Designing a minibinder against toxin CcdB

The target is toxin CcdB from Betaproteobacteria.

Target sequence: MARFDVYTNPDRSERVHTPFIIDLQNSFLVMLDTFVAVPLRVEAVIPGRLANIHPVFTIAGQDLVMDTPMMATFPKRGLGRPVTNLHSSQLDIQDALDALLGEY

Starting binder sequence: GDEDFFANDEDFAIFEALLAVLARKLFGLIRNGAKSDKDEEKIRERRRFLRDLRRFFLDGDDEVDEEDFRRFFRATRRAIRRIFS

Predicted starting complex, target first:
């Protein structure tokens, strides 16, 4: 698994509105059983979206919002192969983390 | 040794959960806007605390200064244990 890998949401009940999660965890932490990821969700379920905190990405032909404040811990076990990787969008992702968590 | 620094997976799961909780609380403050100097100071204080968690868990391939992070982990674990003791 690599940083910015996008996975199908392991919780089947959430997939209608949250089809994917994106792995944002520091790649140095490969030995942990868990990782921090952010849900990629349909805009309709994100109240109070702020464009600079909640960027939009196209995944498998679907426009989805990175719901940055809803970052959460996920087990690594039970993931499938990544659907895609958003390394090409890393500046937008870092800008969202900066807008939420503050710049260094 | 290094294994002692990173105690066990339960400790890291607690810190990952703490990152998630604080991120949501911080967004609540931001969304409501800074209504007073107290609110702005709360945002700054939370961002300072979250900076070390972000560096450890969310900064790409950057290594963290181990001594700084050991101090941070010890203080954070101690604070969590006080709350739940």
């Amino acid at each position: 698994m690599a940083r910015f890998d996008v996975y199908t949401n392991p919780d089947r009940s959430e997939r209608v509105h949250t089809p994917f999660i994106i792995d944002l965890q520091n790649s140095f932490l490969v030995m942990l059983d868990t990782f921090v990821a952010v849900p990629l969700r349909v805009e309709a379920v994100i109240p109070g979206r702020l464009a600079n905190i909640h960027p939009v990405f196209t995944i498998a032909g679907q426009d989805l919002v990175m719901d940055t404040p809803m970052m959460a811990t996920f087990p690594k076990r039970g993931l499938g192969r990544p659907v895609t990787n958003l390394h090409s969008s890393q500046l937008d992702i870092q800008d969202a983390l900066d807008a939420l968590l503050g710049e260094y | 040794g290094d294994e002692d620094f990173f105690a066990n997976d339960e400790d890291f799961a607690i810190f990952e959960a703490l990152l998630a909780v604080l991120a949501r609380k911080l967004f609540g403050l931001i969304r409501n806007g800074a209504k007073s100097d107290k609110d702005e100071e709360k945002i700054r204080e939370r961002r300072r605390f979250l900076r070390d968690l972000r560096r450890f868990f969310l900064d790409g391939d950057d290594e963290v200064d181990e001594e700084d992070f050991r101090r941070f982990f010890r203080a954070t674990r101690r604070a969590i244990r006080r709350i739940f003791s």

All structures and binding effects described here are predicted by computation rather than measured in a laboratory.

Problem. The starting binder is the initial working design. Is Glu16→Gln likely to strengthen its binding?

Solution. Yes, likely, and Gln16 is carried forward. In the binder's first helix, Glu16 hydrogen-bonds to target Thr34 and rests against Thr34, Val36 and Thr73. Glutamine keeps these contacts and adds a hydrogen bond to target Gln25. Its neutral amide can both donate and accept hydrogen bonds, which may suit this uncharged patch better than a carboxylate.

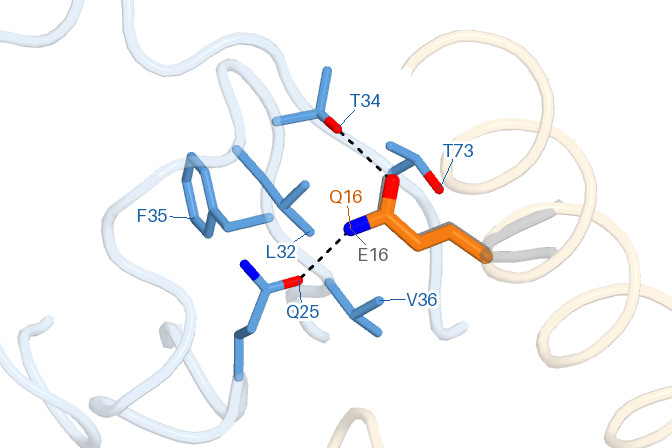
Glu16→Gln beside target Gln25, Thr34, Val36 and Thr73, with the old side chain gray, the new one orange and target residues blue. These views use one predicted model apiece and draw its polar contacts as dashes; the discussion ignores those that don't recur across predictions.

Problem. True or false: compared with the working design, Leu58→Glu changes predicted binding very little.

Solution. False; predicted binding deteriorates sharply. Leu58, in the binder's second helix, nestles against target Leu24, Val36 and Met71 while its backbone hydrogen-bonds to target Arg3. With glutamate, no reliable complex emerges, plausibly because burying a charge among hydrophobic side chains is costly. Leu58 stays.

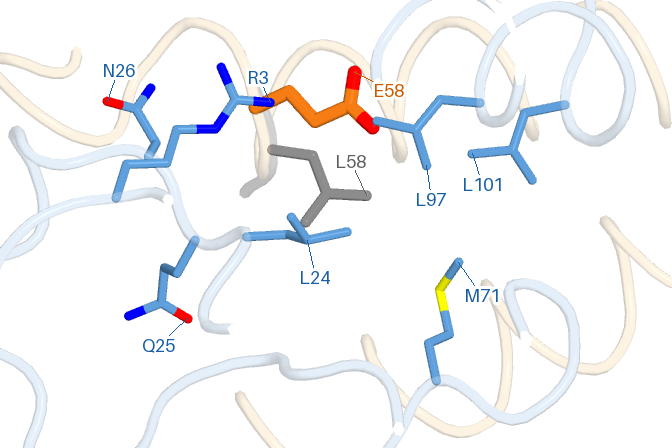
Leu58→Glu overlaid on the earlier pose, near target Arg3, Leu24 and Met71.

Problem. Would Arg47→Tyr with Leu58→Ile make this a weaker binder?

Solution. Yes, it is predicted to be much weaker, and its placement becomes uncertain. Arg47, in the binder's second helix, hydrogen-bonds to the backbone of target Ala99 and Leu100 and lies against Leu101 and Gly102. Tyrosine cannot reproduce that spread of hydrogen-bond donors. Isoleucine keeps binder position 58 hydrophobic but branches closer to the backbone. Either could be responsible, and neither is kept.

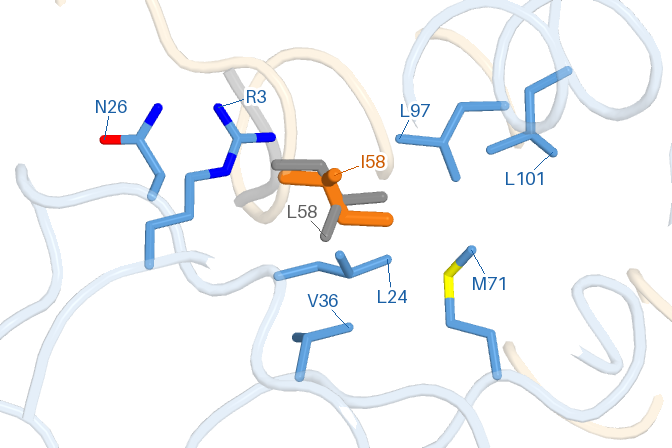
Leu58→Ile near target Leu24, Val36 and Met71.

Problem. Is the variant with Leu19→Ile and Arg54→Met worth pursuing for binding?

Solution. No, it is expected to bind far worse, with no dependable pose. The binder's first-helix Leu19 touches target Val36 and Met71, a fit that isoleucine may disturb. Its second-helix Arg54 lies along target Leu97, Leu101 and Tyr104, forms a salt bridge with Asp98 and hydrogen-bonds to the Gly102 backbone. Methionine offers a long hydrophobic chain but can replace neither polar interaction. The trial cannot separate these effects, and both replacements are dropped.

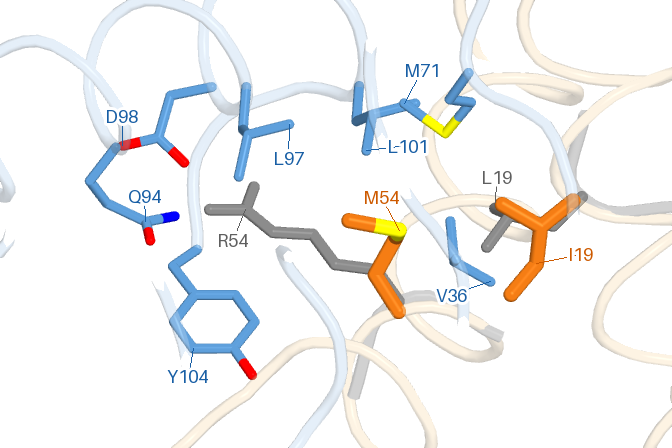
Arg54→Met and Leu19→Ile with target Val36, Met71, Asp98, Leu101 and Tyr104.

Problem. Is predicted binding enhanced by Arg54→Ala with Phe57→Met?

Solution. No, it is diminished, and the pair is discarded. Of the arginine's target partners, Ala54 retains only Leu101. Met57, in the binder's second helix, preserves the phenylalanine's backbone hydrogen bond with target Asn26 and its contact with target Leu29. Elsewhere, binder Phe12 gains contact with that leucine, while binder Asp59 loses its hydrogen bond to target Tyr104. The contacts point to losing Arg54 as the likelier cause, though it is not tested alone.

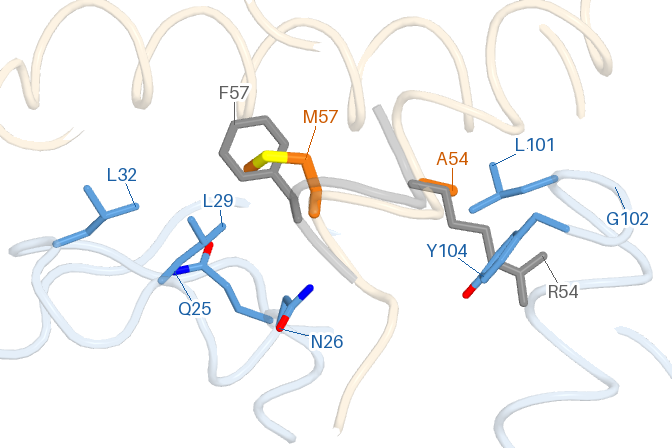
Arg54→Ala and Phe57→Met near target Asn26, Leu29, Leu101 and Tyr104.

Problem. Should Asp9→Glu with Phe27→Gln be considered a downgrade from the working design?

Solution. Yes, a severe predicted downgrade, leaving no trustworthy complex. Both positions are in the binder's first helix. Asp9 only grazes target Leu32, and glutamate preserves its charge. Phe27 sits among target Leu50, Ile53, His54, Pro69 and Leu100. Putting a polar amide into that largely hydrophobic pocket seems the more damaging replacement, but both are set aside.

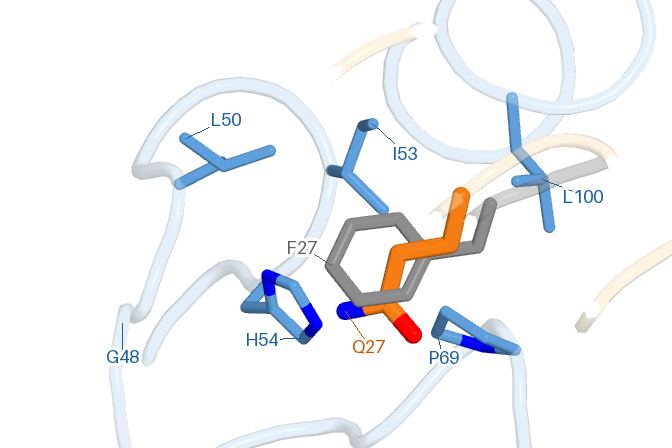
Phe27→Gln among target Leu50, Ile53, His54, Pro69 and Leu100.

Problem. Is Arg54→Val with Glu63→Pro likely to strengthen binding?

Solution. No, it probably weakens it greatly, and the binder cannot be placed with confidence. Valine is short and uncharged, so it cannot supply the salt bridge to target Asp98. Binder Glu63 leans on target Phe28 from a loop, whose shape proline could restrict. Either may contribute, and the working design is unchanged.

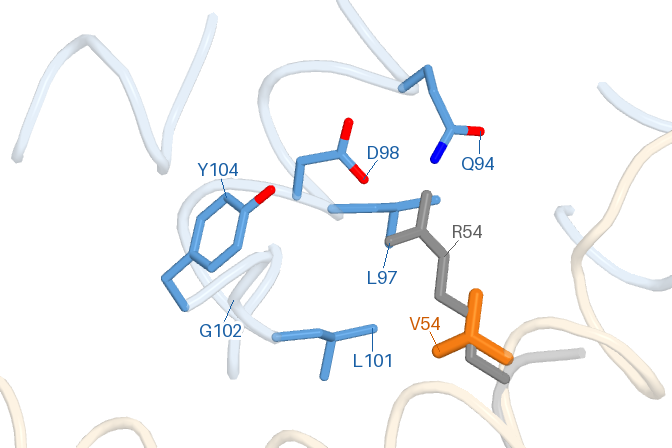
Arg54→Val near target Leu97, Asp98, Leu101 and Tyr104.

Problem. True or false: Phe27→Met with Arg47→His changes predicted binding very little.

Solution. False; it falls steeply, and no convincing pose remains. Methionine is hydrophobic but lacks the broad ring that Phe27 sets between target Ile53, Pro69 and Leu100. Histidine is probably too short to match the bonds from Arg47 to the target backbone. With both altered, neither can be singled out, and both original residues stay.

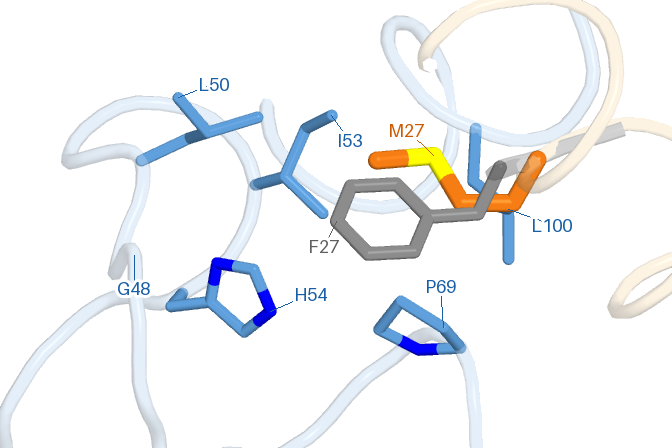
Phe27→Met among target Leu50, Ile53, His54, Pro69 and Leu100.

Problem. Might Phe5→Tyr make the working design a weaker binder?

Solution. Not weaker, just about equivalent in the prediction. Near the start of the binder's first helix, neither ring makes lasting contact with the target, so the added hydroxyl presumably has little to offer. Binder Arg54 gains some packing against target Asp98, without evident benefit. Phe5 is retained.

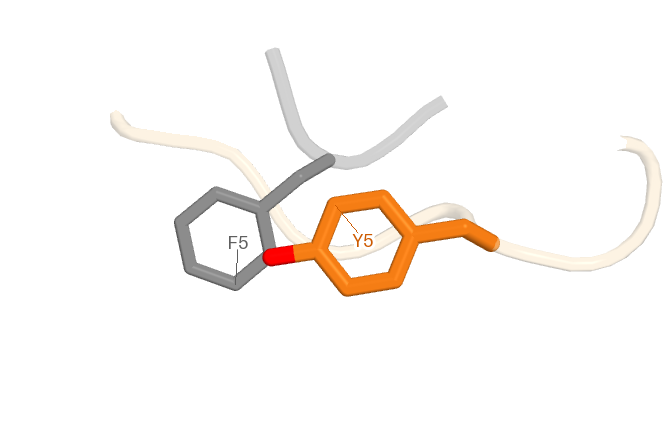
Phe5→Tyr with the old binder overlaid on the new pose and no target residue near enough to draw.

Problem. Is the variant with Leu58→His and Asp59→Gln worth pursuing for binding?

Solution. No, its computed binding is far worse and its position unresolved. Histidine brings a polar ring to the hydrophobic site at target Leu24, Val36 and Met71. Neighboring binder Asp59 rests on and hydrogen-bonds to target Tyr104, while its backbone bonds to Asn26. Glutamine removes its charge and lengthens its side chain. Either replacement could unsettle this end of the second helix, and neither is adopted.

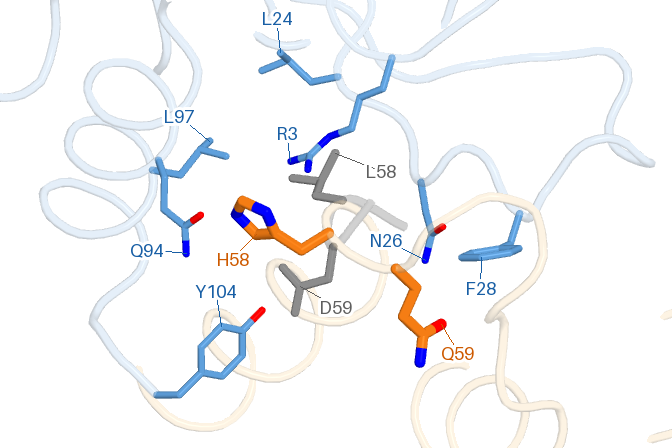
Leu58→His and Asp59→Gln overlaid on the earlier pose, near target Arg3, Leu24, Asn26 and Tyr104.

Problem. Is predicted binding enhanced by Leu29→Phe with Arg54→Leu?

Solution. No, it is greatly diminished, with no credible docking, so the pair is rejected. The binder's Leu29, in the first helix, has no persistent target contact, though a larger ring could disturb the binder's own fold. Leucine at position 54, like methionine, alanine and valine, cannot pair with target Asp98. This recurring loss suggests that hydrophobic contact alone is insufficient there, although each such trial includes another replacement.

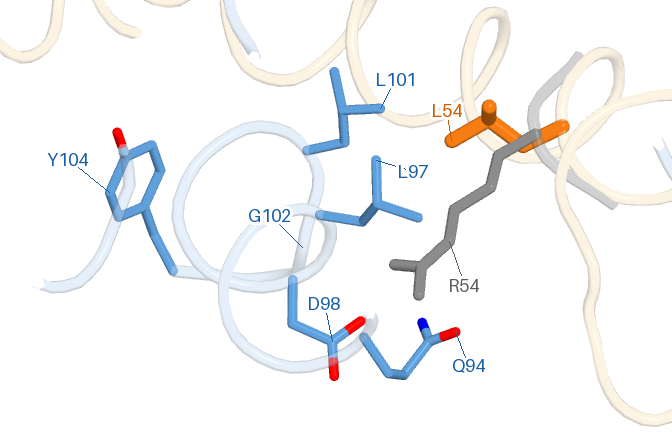
Arg54→Leu near target Leu97, Asp98, Leu101 and Tyr104.

Problem. Should Phe57→Leu with Asp62→Glu be considered a downgrade from the working design?

Solution. No, it is a predicted upgrade, and both replacements are carried forward. Leu57 keeps the backbone hydrogen bond with target Asn26 but gives up contact with target Leu29, which binder Phe12 now touches. In the binder's loop, Asp62 bonds to Asn26 through its backbone, whereas Glu62 merely brushes target Phe28. Binder Asp59 gains a hydrogen bond to target Gln94. With gains and losses mixed, the contacts do not clearly explain the improvement or assign it to either replacement.

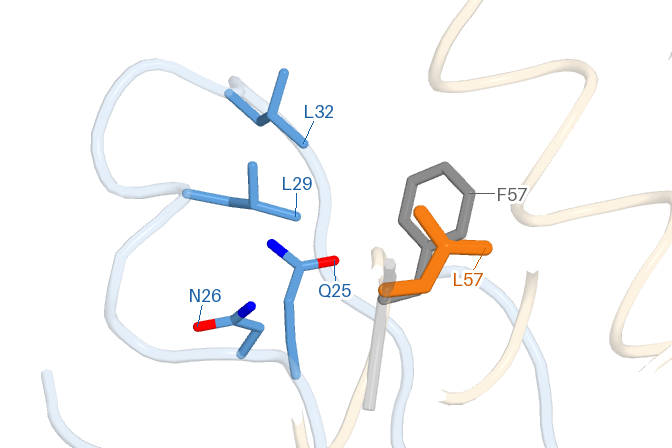
Phe57→Leu near target Gln25, Asn26, Leu29 and Leu32.

Problem. Is Phe12→Trp with Ala23→Tyr likely to strengthen binding?

Solution. No, it probably weakens it drastically, and the modelled complex is unreliable. In the binder's first helix, Phe12 covers target Leu29 and Leu32, and little Ala23 sits against target Met71. Both replacements add bulk where the surfaces already meet. Crowding is a plausible cause, especially at position 23, and neither is kept.

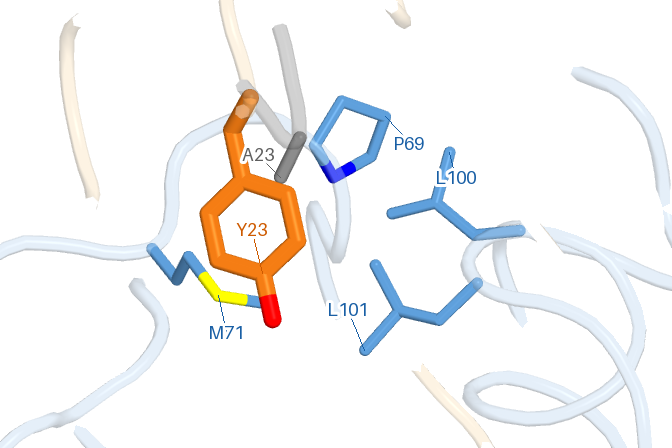
Ala23→Tyr overlaid on the earlier pose, near target Pro69, Met71, Leu100 and Leu101.

Problem. True or false: Asp9→Arg with Leu26→Val changes predicted binding very little.

Solution. False; predicted binding improves, and both join the working design. Binder Asp9 lies near the similarly negative target Asp33, and arginine turns that likely repulsion into a salt bridge. Further along the first helix, Leu26 contacts target Leu101, whereas the smaller Val26 only skims Leu100.

Elsewhere, binder Leu50 now meets target Leu101, binder Leu19 gains contact with target Val36, and binder Arg51 hydrogen-bonds to the backbone of target Glu103. Binder Ile30 leaves target Leu100, and the bond from binder Asp59 to target Gln94 disappears. Charge reversal is an appealing explanation, but the trial does not isolate it.

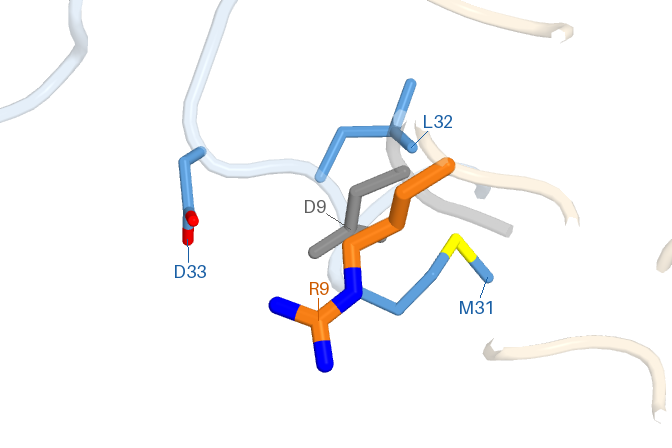
Asp9→Arg beside target Met31, Leu32 and Asp33.

Problem. Would Leu19→Met make the working design a weaker binder?

Solution. Yes, far weaker by prediction, with no well-defined pose. Leu19 fits against target Val36 and Met71. Methionine is also hydrophobic, but longer, unbranched and more flexible. Together with the earlier paired trial of isoleucine, this suggests a need for leucine's particular shape, though the contacts alone do not explain so large a loss. Leu19 stays.

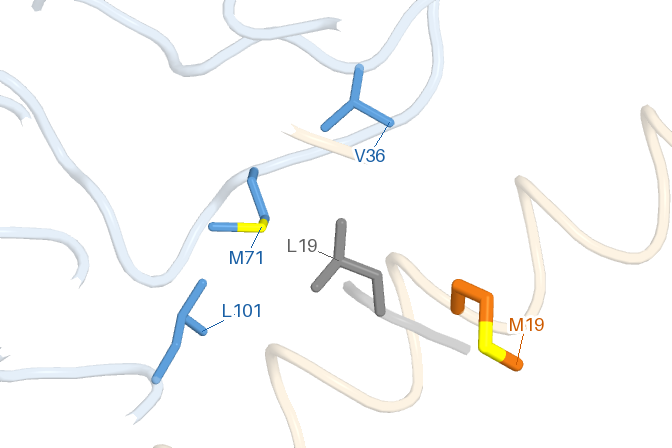
Leu19→Met overlaid on the earlier pose, near target Val36, Met71 and Leu101.

Problem. Is the variant with Leu58→Phe and Gly60→Leu worth pursuing for binding?

Solution. No, it is expected to bind much worse, and its placement is doubtful. Leu58 now lies against target Leu24 and Val36, with backbone bonds to Arg3 and Asn26, and phenylalanine may be too bulky there. In the binder's loop, Gly60 lightly touches target Asn26 and Phe28, and leucine would add bulk and reduce flexibility. Both are dropped. Charged, polar and differently shaped hydrophobic residues at position 58 all accompany large predicted losses, though only glutamate is tested alone.

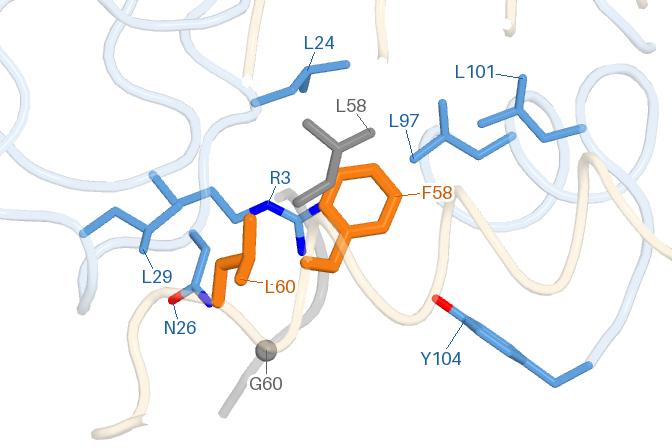
Leu58→Phe and Gly60→Leu overlaid on the earlier pose, near target Arg3, Leu24, Asn26 and Leu29.

Problem. Is predicted binding enhanced by Phe6→Leu?

Solution. No, it is essentially unaltered. Phe6, early in the binder's first helix, touches target Met31, while leucine makes no consistent target contact. This peripheral contact apparently contributes little. Phe6 remains.

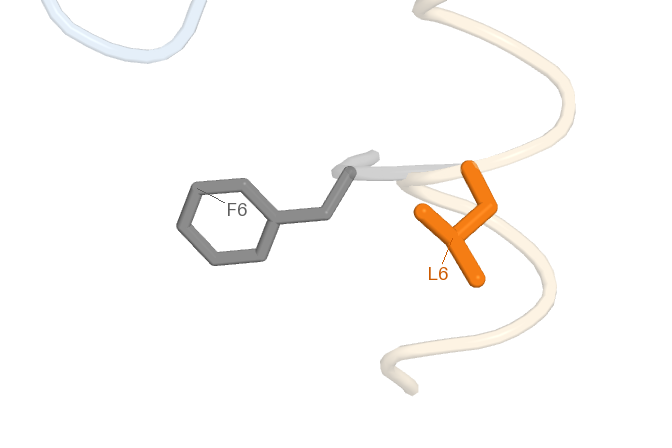
Phe6→Leu with the old binder overlaid on the new pose and no target residue near enough to draw.

The best design overall carries Asp9→Arg, Glu16→Gln, Leu26→Val, Phe57→Leu and Asp62→Glu. It is predicted to bind far better than the starting binder, and its interface is modelled with confidence.

Final binder sequence: GDEDFFANREDFAIFQALLAVLARKVFGLIRNGAKSDKDEEKIRERRRFLRDLRRFLLDGDEEVDEEDFRRFFRATRRAIRRIFS

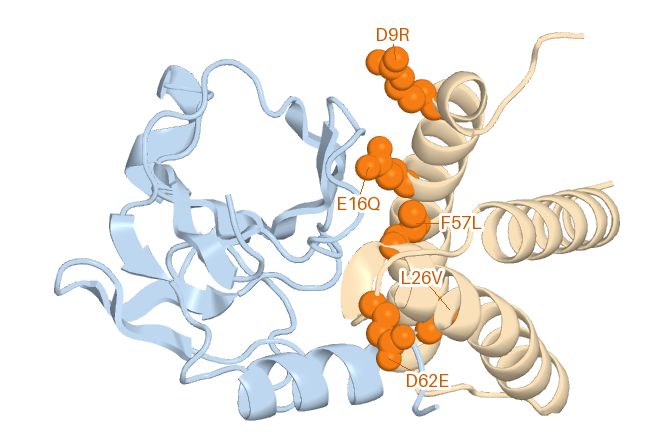
The final complex, with the target pale blue, the binder pale orange and side chains that differ from the start as orange spheres.

Against CcdB, the predictions favor closely fitted hydrophobic side chains: binder Leu19 against target Val36 and Met71, Leu58 against target Leu24 and Val36, and Phe27 among target Ile53, His54, Pro69 and Leu100. They also favor keeping Phe12 over target Leu29 and Leu32, and a small residue at position 23 against target Met71.

Among polar residues, they favor a neutral amide at binder position 16 for target Gln25 and Thr34, Arg9 and Arg54 opposite target Asp33 and Asp98, and Arg47 reaching the backbone of target Ala99 and Leu100. Binder residues 56 to 58 bond through their backbone to target Asn26, and binder Asp59 engages target Arg3 and Tyr104. Binder positions 5 and 6 appear more forgiving.

The predictions argue against charge at binder position 58, against even a similar hydrophobic substitute for Leu19, and against losing Arg47, Arg54 or the Phe27 ring or adding bulk at close contacts. The evidence is most direct at positions 16, 19 and 58, where single replacements shift predicted binding; the other interface preferences rest on paired replacements and modelled contacts.